# Fitting a nanobody to the strands and loops of Hcp

A surface built from beta strands poses an awkward chemical problem. Greasy side chains lie beside charged ones, so a binder that covers the former risks stripping water from the latter without offering a partner in return. The target here, the type VI secretion system needle protein Hcp from Flavobacteriaceae, presents just such a mixture across its strands and adjoining loops.

Target sequence: MSFLAKLIVDGQEYNVLHCNYNFEQPMDHTGKPSGKPRGGQIMITIESQGKSDLFHWMMEPEQTKDGAIIFYKRDALSRLQEVTFTQAFCVSLEEEFDAIDDVPMQKTIVISATTITIGDMTFENSWGE

Starting nanobody (VHH): QVQLQESGGGLVQAGGSLRLSCAASGYTSSIIITAWYRQAPGKEREFVAAIFVSGDLEYADSVKGRFTISRDNAKNTVYLQMNSLKPEDTAVYYCAAESLRRAIINLYWGQGTQVTVSS

Computed backbone of the complex, before any changes:
């Protein structure tokens, strides 16, 4: 099974090479949950193709954006999963360039979102409140 | 809300050409992908071609080299140029579009246009 992954933010579309997110919660000594789930960060590696520069998002710490990461199957409207986010900060940007073997320039961003929706499940970040 | 209207279907002899149009109206600036699907009698609806907002294109293997998808942003219209048509291409062709607005994804379908390829 193969698929395409796209990041869409501010009307710009990026090819996604890697995407990772997780959710955790504290547990007590028996292994049962003892607190609220924590999460809200998504790590996204994209091909850098000369589109809009994500640096402005990273360099403006109060700027938030809404967007989606969509995992398409070969049938472009049949999908493996969709992840949407609202009021997301870009909290990390790393750029990698390798002049050997013509590897395309890649950017890895970490976003920290107020709301993440995965399918029909929504996580809301309380920001420690 | 997006509305899609297909046009350009008809009857054509094998080896011929047709161009389908999918005109979009409503909140068209939110469209992130427009695609063509087709459904022959007694068969499941199948993917034909798609154009992403980025300009990236995807084609089903069965139509590569014969069909070309394109977009005219000024007219909010996506085209499917179908060349070297075969009787197997006979189907109702549907335009579909996905929109993304305020982190909400919606899928819209047109009503379909009949394409008939005679041998």
């Amino acid at each position: 099974m193969s698929f395409l992954a796209k990041l869409i933010v501010d009307g710009q579309e990026y090819n996604v090479l890697h995407c990772n997110y997780n959710f955790e919660q504290p547990m007590d000594h028996t292994g049962k949950p003892s607190g609220k789930p924590r999460g809200g960060q998504i790590m996204i590696t994209i091909e850098s193709q000369g589109k809009s520069d994500l640096f402005h998002w990273m360099m403006e710490p109060e700027q938030t954006k809404d967007g989606a990461i969509i995992f398409y199957k070969r049938d472009a409207l049949s999908r493996l999963q969709e992840v949407t986010f609202t009021q997301a900060f870009c909290v990390s940007l790393e750029e990698e360039f390798d002049a050997i073997d013509d590897v395309p320039m890649q950017k890895t961003i970490v976003i920290s979102a107020t709301t993440i929706t995965i399918g029909d499940m929504t996580f809301e970040n309380s920001w420690g409140e | 809300q997006v509305q899609l209207q297909e046009s350009g279907g008809g009857l054509v002899q094998a080896g011929g050409s047709l161009r389908l149009s999918c005109a979009a109206s409503g909140y068209t600036s939110s469209i992130i992908i427009t695609a063509w699907y087709r459904q022959a009698p007694g068969k499941e609806r199948e993917f034909v071609a798609a154009i992403f907002v980025s300009g990236d294109l995807e084609y089903a293997d069965s139509v590569k080299g014969r069909f070309t998808i394109s977009r005219d942003n000024a007219k909010n219209t996506v085209y499917l140029q179908m060349n070297s048509l075969k009787p197997e291409d006979t189907a109702v062709y549907y335009c579909a579009a996905e929109s993304l607005r305020r982190a909400i994804i919606n899928l819209y379908w047109g009503q379909g246009t009949q394409v008939t390829v005679s041998s």

All structures and verdicts on binding here are predictions drawn from a modelled interface, not measurements. Each candidate is made from the template, the best design so far, and compared with it. Substitutions are always in the nanobody, whose binding loops are CDR1, CDR2 and CDR3. Numbering is sequential along each chain and follows no antibody scheme.

## 1. I105R

With I105R in CDR3, the candidate comes out far behind in the prediction. The isoleucine rests against Hcp's I70, E82 and T84, whereas the arginine variant cannot be placed reliably. A long, charged side chain probably suits this partly nonpolar patch poorly, even with a glutamate nearby.

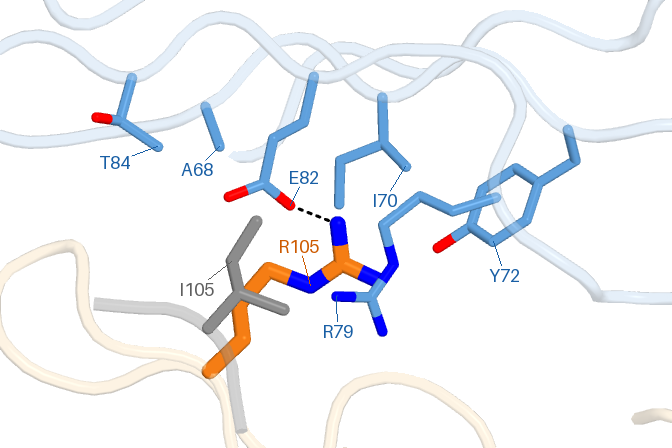
I105R near Hcp's I70, E82 and T84, with the old side chain gray, the new one orange and target residues blue. Each close-up shows one of several predicted models, with close polar atoms joined by dashes; a bond that most other predictions lack is treated as absent in the text.

## 2. S54N and D56Y

Pairing S54N with D56Y in CDR2 makes the modelled interface deteriorate sharply. In the template, S54 hydrogen-bonds to Hcp's E13 and D56 forms a salt bridge with Hcp's K6. The candidate yields no dependable binding geometry. Disturbing those polar links is a plausible cause, but the two substitutions cannot be judged separately.

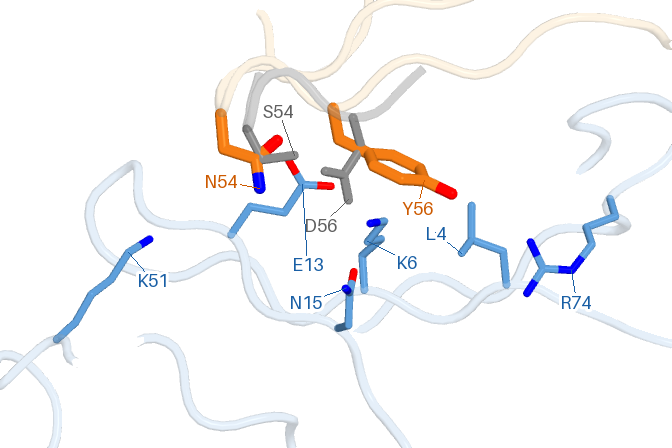
S54N and D56Y beside the target's K6, E13 and N15.

## 3. I33L and A103G

I33L in CDR1 and A103G in CDR3 together outperform the template in silico. Residue 33 keeps its contact with Hcp's L77 and trades A76 for the ring of Y72. Where A103 only grazed the target, the more flexible glycine makes a backbone hydrogen bond to Hcp's T84.

Packing around the target's L77 also shifts, as the nanobody's F47 and F52 take over from A35, Y37 and E98. Either substitution could be responsible for the gain, and both enter the template.

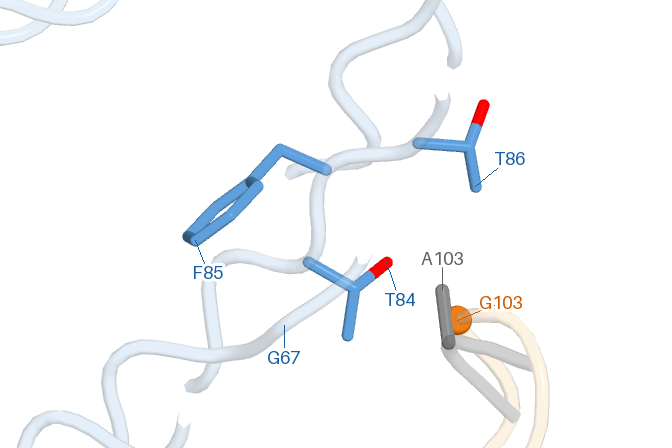
A103G with Hcp's G67, T84, F85 and T86.

## 4. D56Y and E58L

The CDR2 pair D56Y and E58L underperforms in silico. The original acids form salt bridges with the target, D56 to K6 and E58 to R74. Tyrosine instead lies against Hcp's L4 and K6, while leucine touches L77. Packing alone seems a poor exchange for the charge pairs, though each substitution's share is unknown.

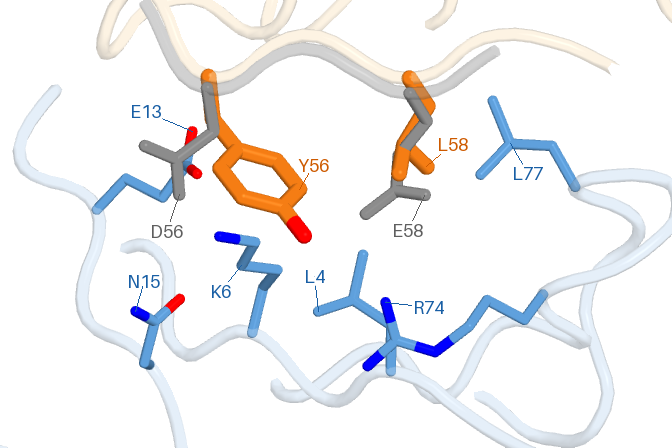
D56Y and E58L among the target's L4, K6, R74 and L77.

## 5. G103E

G103E leaves the prediction about level, so the template keeps glycine. Glutamate gives up the backbone hydrogen bond to Hcp's T84 and leans on T86, while the nanobody's S54 and D56 gain hydrogen bonds elsewhere. These changes may offset each other, and the bond to T84 does not appear indispensable.

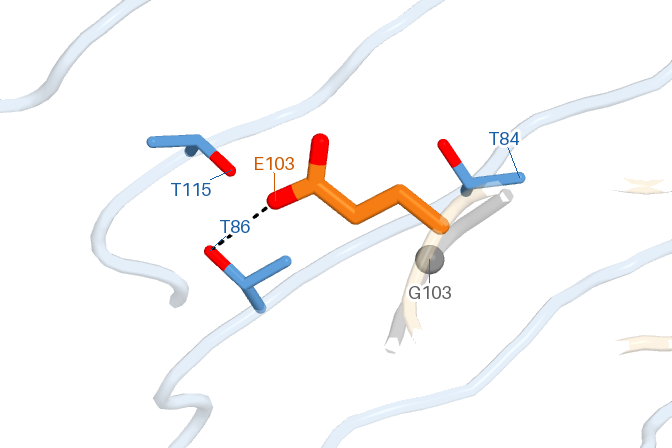
G103E alongside Hcp's T84, T86 and T115.

## 6. V53L

The modelled interface improves with V53L in CDR2. Valine touches only Hcp's E13, but leucine, longer by a carbon, also reaches the loop residue G11. Next door, the nanobody's S54 gains a backbone hydrogen bond to E13. The extra reach probably seats CDR2 more snugly, and L53 is carried forward.

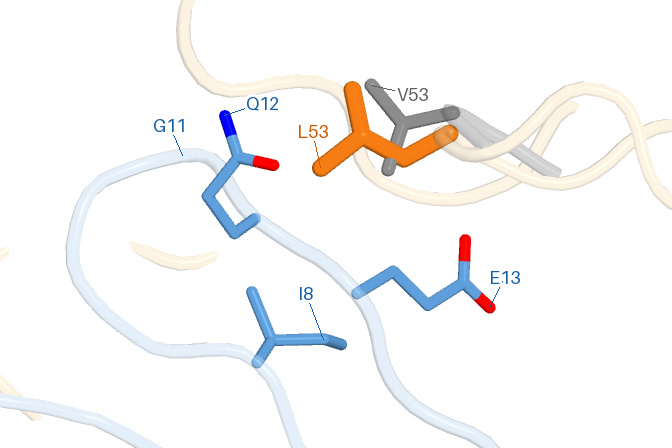
V53L next to the target's I8, G11, Q12 and E13.

## 7. D56E

D56E roughly ties with the template in silico and is not adopted. Both acids form a salt bridge with Hcp's K6 and a hydrogen bond to N15. The position appears to tolerate a little extra length when the carboxylate is preserved, perhaps because its lysine partner is flexible.

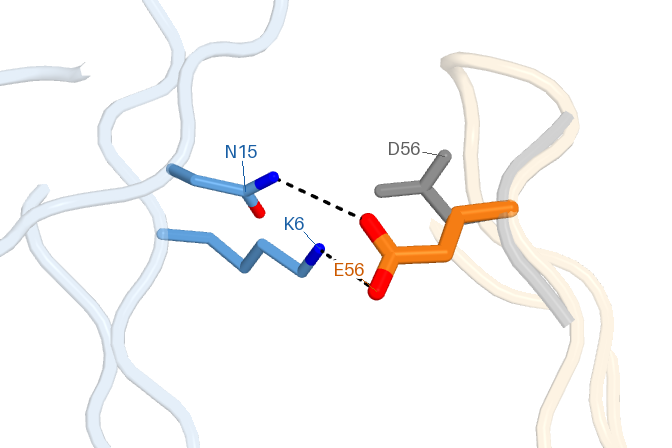
D56E with Hcp's K6 and N15.

## 8. F52M and L100Y

Combining F52M in CDR2 with L100Y in CDR3 puts the candidate far behind in the prediction. The phenylalanine ring spans Hcp's L4, K6, E13, Y72 and L77, and methionine lets go of E13 and Y72. At position 100, tyrosine adds a hydrogen bond to the backbone of Hcp's G67 but loses I8. Both positions shed packing, so either or both may explain the drop.

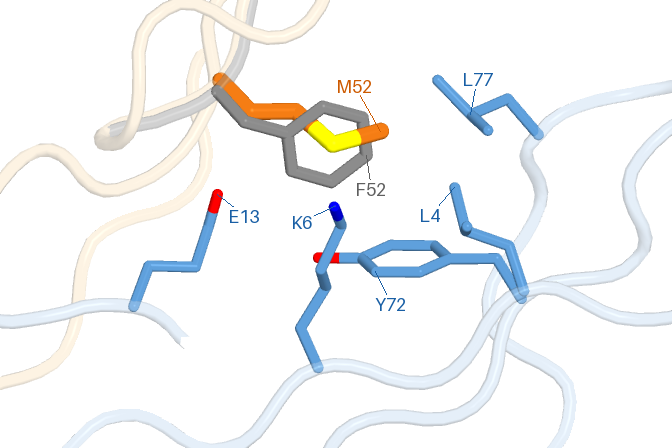
F52M amid the target's L4, K6, E13, Y72 and L77.

## 9. F52K

With F52K, the modelled interface deteriorates. Lysine retains only Hcp's L4 and Y72 from the ring's contacts and forms no salt bridge with E13. The nanobody's L33 and F47 also slip off the target's L77. A narrow, charged chain apparently cannot replace a broad aromatic face here.

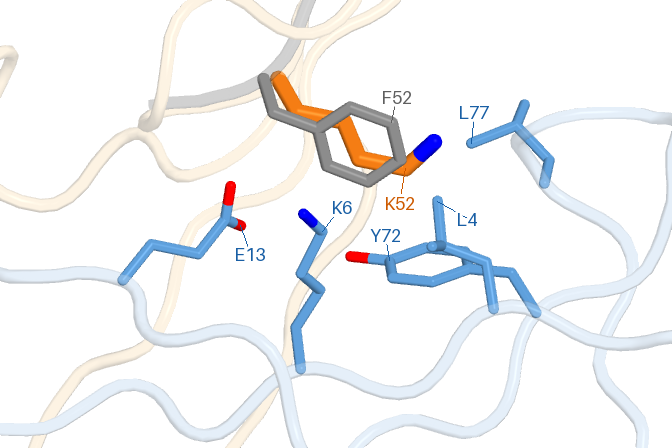
F52K shown with Hcp's L4, K6, E13, Y72 and L77.

## 10. L100I

The L100I candidate comes out behind in the prediction. Leucine covers Hcp's I8, G67 and A68, while isoleucine reaches only A68. The two are isomers of similar greasiness, so shape is the likely cause: isoleucine branches closer to the backbone and presents a narrower tip.

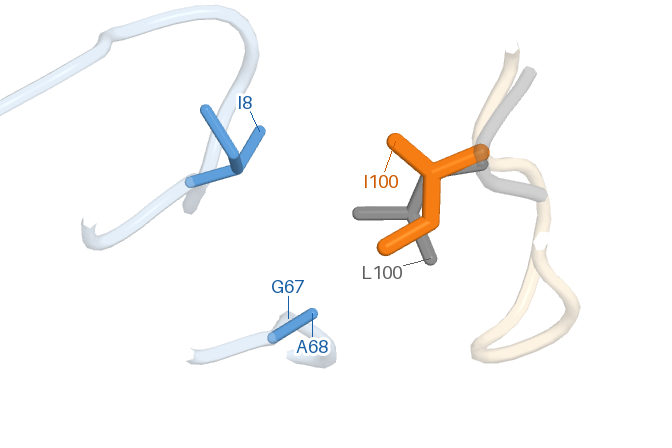
L100I near the target's I8, G67 and A68.

## 11. F52D and S54D

F52D together with S54D underperforms badly in silico. The pair removes the widely connected ring and the serine that hydrogen-bonds to Hcp's E13, and no trustworthy arrangement of the complex emerges. Lost packing and repulsion between the new acids and E13 are both reasonable suspects.

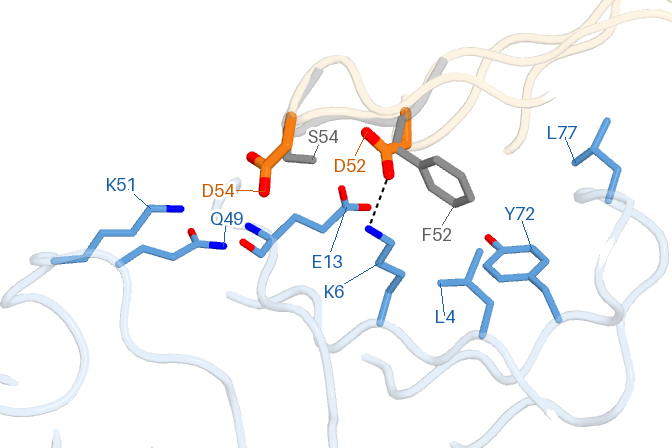
F52D and S54D with Hcp's L4, K6, E13 and Y72.

## 12. L100M

L100M causes the modelled interface to deteriorate. Methionine holds Hcp's I8 but leaves G67 and A68, and the nanobody's G103 and I105 lose their contacts with the target's T84. Isoleucine keeps one end of this patch and methionine the other, suggesting that leucine's forked tip is useful because it spans both.

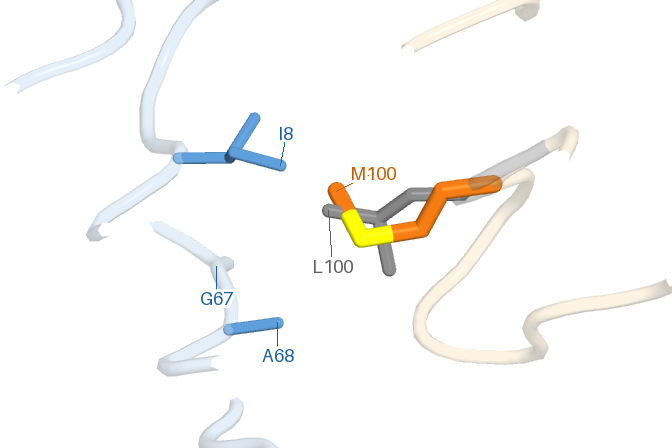
L100M beside Hcp's I8, G67 and A68.

## 13. E98A

E98A in CDR3 lands far behind the template in the prediction. Glutamate hydrogen-bonds to Hcp's Y72, forms a salt bridge with R79 and lies against both. Alanine, short and uncharged, makes no lasting contact, and the nanobody's F47 and F52 lose hold of the target's L77. E98 therefore looks like an anchor that also helps position the rest of the interface.

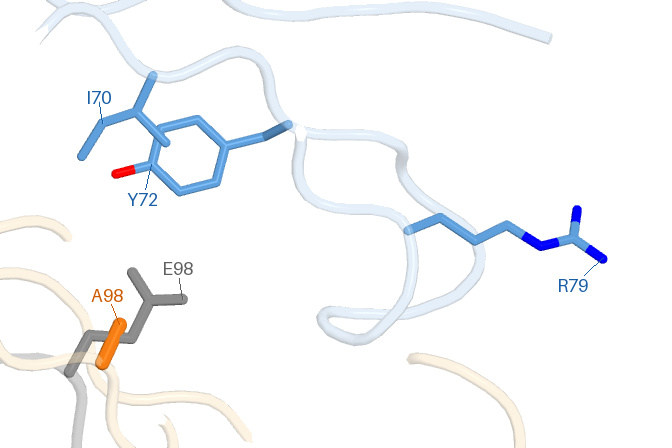
E98A with the target's I70, Y72 and R79.

## 14. F52Y and G103Y

When F52Y accompanies G103Y, the modelled interface deteriorates severely. Y52 keeps Hcp's L4, K6 and Y72 but loses E13 and L77. Y103 swaps the backbone bond to Hcp's T84 for contact with T86, and the salt bridge from the nanobody's E58 to R74 disappears.

G103E makes a similar swap without penalty, so that bond alone is an unlikely explanation. The added hydroxyl at 52, the bulky ring at 103 or both could be responsible.

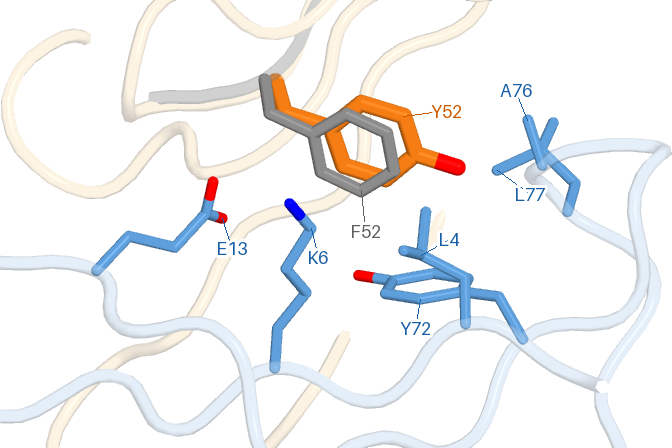
F52Y among Hcp's L4, K6, E13, Y72 and L77.

## 15. L107D

L107D in CDR3 comes out ahead in the prediction. Leucine has no consistent partner on the target, whereas aspartate forms a salt bridge with Hcp's R79, which also pairs with the nanobody's E98. Arginine's broad charged head can engage more than one carboxylate, so the gain probably comes from adding an attraction without sacrificing any packing. D107 joins the template.

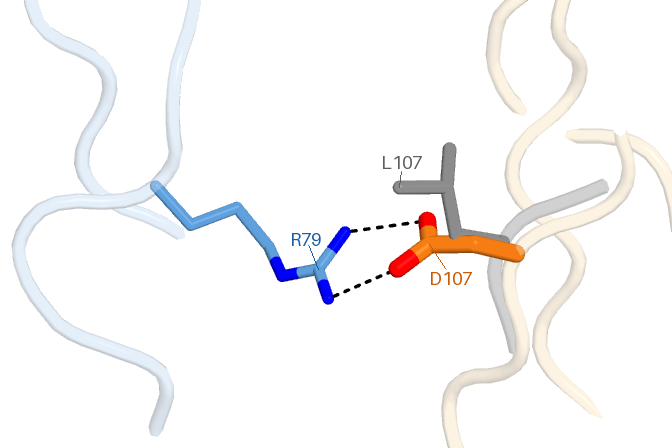
L107D and the target's R79.

## 16. E98R

The E98R candidate underperforms by a wide margin in silico. Arginine still touches Hcp's R79, but the salt bridge gives way to neighbouring positive charges, and the hydrogen bond to Y72 is gone. Taken with E98A, this suggests that the position needs its carboxylate, which a long polar chain of opposite charge cannot replace.

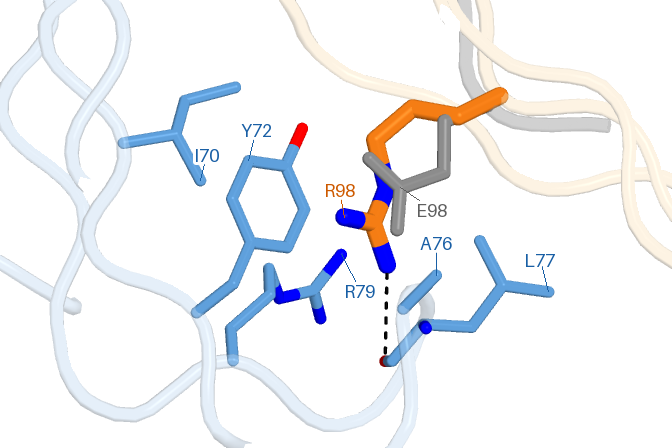
E98R near Hcp's Y72, L77 and R79.

## 17. F52R

F52R brings a steep deterioration of the modelled interface. Arginine gains a salt bridge with Hcp's E13 and a hydrogen bond to Y72, yet it abandons L4 and L77 and puts a positive charge close to K6. The nanobody's L33, Y37 and F47 lose contacts too. The new polar bonds seem unable to pay for the repulsion and lost hydrophobic packing.

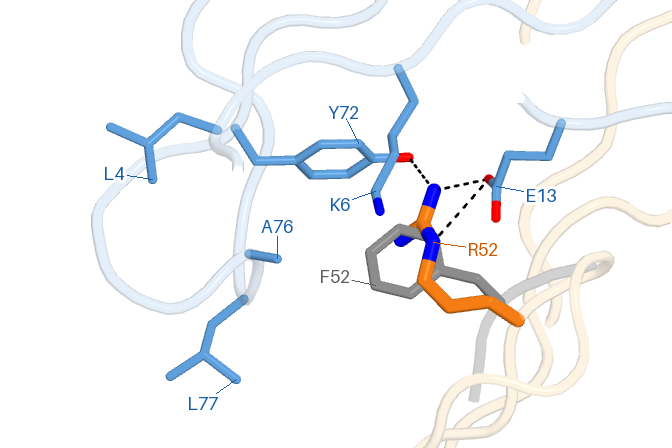
F52R alongside the target's L4, K6, E13, Y72 and L77.

## 18. I32Q

With I32Q in CDR1, the candidate falls behind in the prediction. Glutamine still touches Hcp's I8 and adds a hydrogen bond to Y72, while the nanobody's L53 loses a backbone hydrogen bond to the target's E13. These contacts do not clearly explain the result, though removing water from an amide beside greasy I8 may be costly.

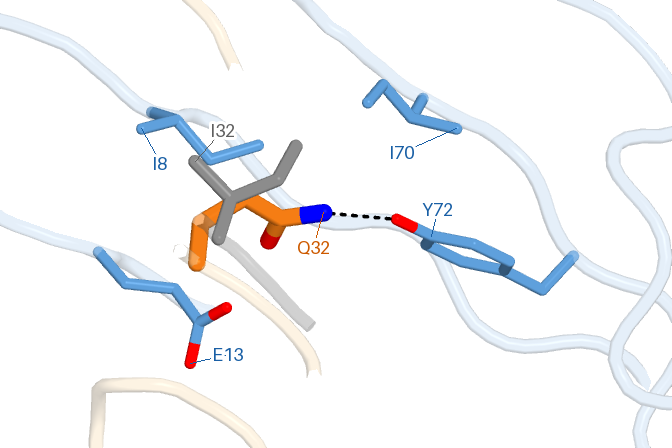
I32Q with Hcp's I8, E13, I70 and Y72.

## What Hcp wants from a binder

The highest-ranked variant carries I33L, V53L, A103G and L107D. It comes out far ahead of the starting nanobody in the prediction, and its interface is modelled with confidence.

Final sequence: QVQLQESGGGLVQAGGSLRLSCAASGYTSSIILTAWYRQAPGKEREFVAAIFLSGDLEYADSVKGRFTISRDNAKNTVYLQMNSLKPEDTAVYYCAAESLRRGIINDYWGQGTQVTVSS

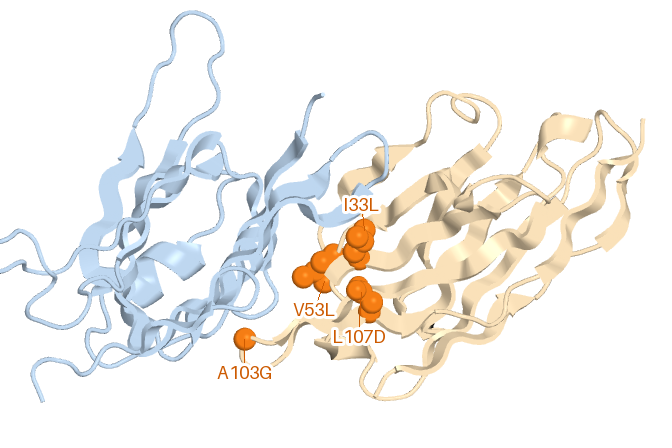
The whole final complex, with Hcp pale blue, the nanobody pale orange and side chains that differ from the start as orange spheres.

The predictions favor well-fitted hydrophobic side chains over the target's nonpolar patches. Phenylalanine at binder position 52 reaches across Hcp's L4, K6, E13, Y72 and L77. Leucine at 100 spans the target's I8, G67 and A68, and leucine at 53 extends to G11. Isoleucines at 32 and 105 cover Hcp's I8 and I70, respectively. The binder's L33 and G103 are favored as a pair, although glutamate does about as well at 103. Framework residues Y37 and F47 hold the target's loop at A76 and L77, but no candidate tests them.

Around that packing, the predictions favor acids facing Hcp's basic residues: E98 and D107 for R79, E58 for R74, and either aspartate or glutamate at 56 for K6. Single substitutions support this at 98 and 107, while the need for charge at 56 and 58 rests on paired changes. The target's acidic E13 is met by a neutral hydrogen-bond donor, the binder's S54.

The modelled results argue against putting charge at binder position 52, arginine at 105 or glutamine at 32, against removing or reversing the charge at 98, and against treating similar hydrophobic residues as interchangeable at 100. They favor a new polar bond where it leaves the existing packing intact.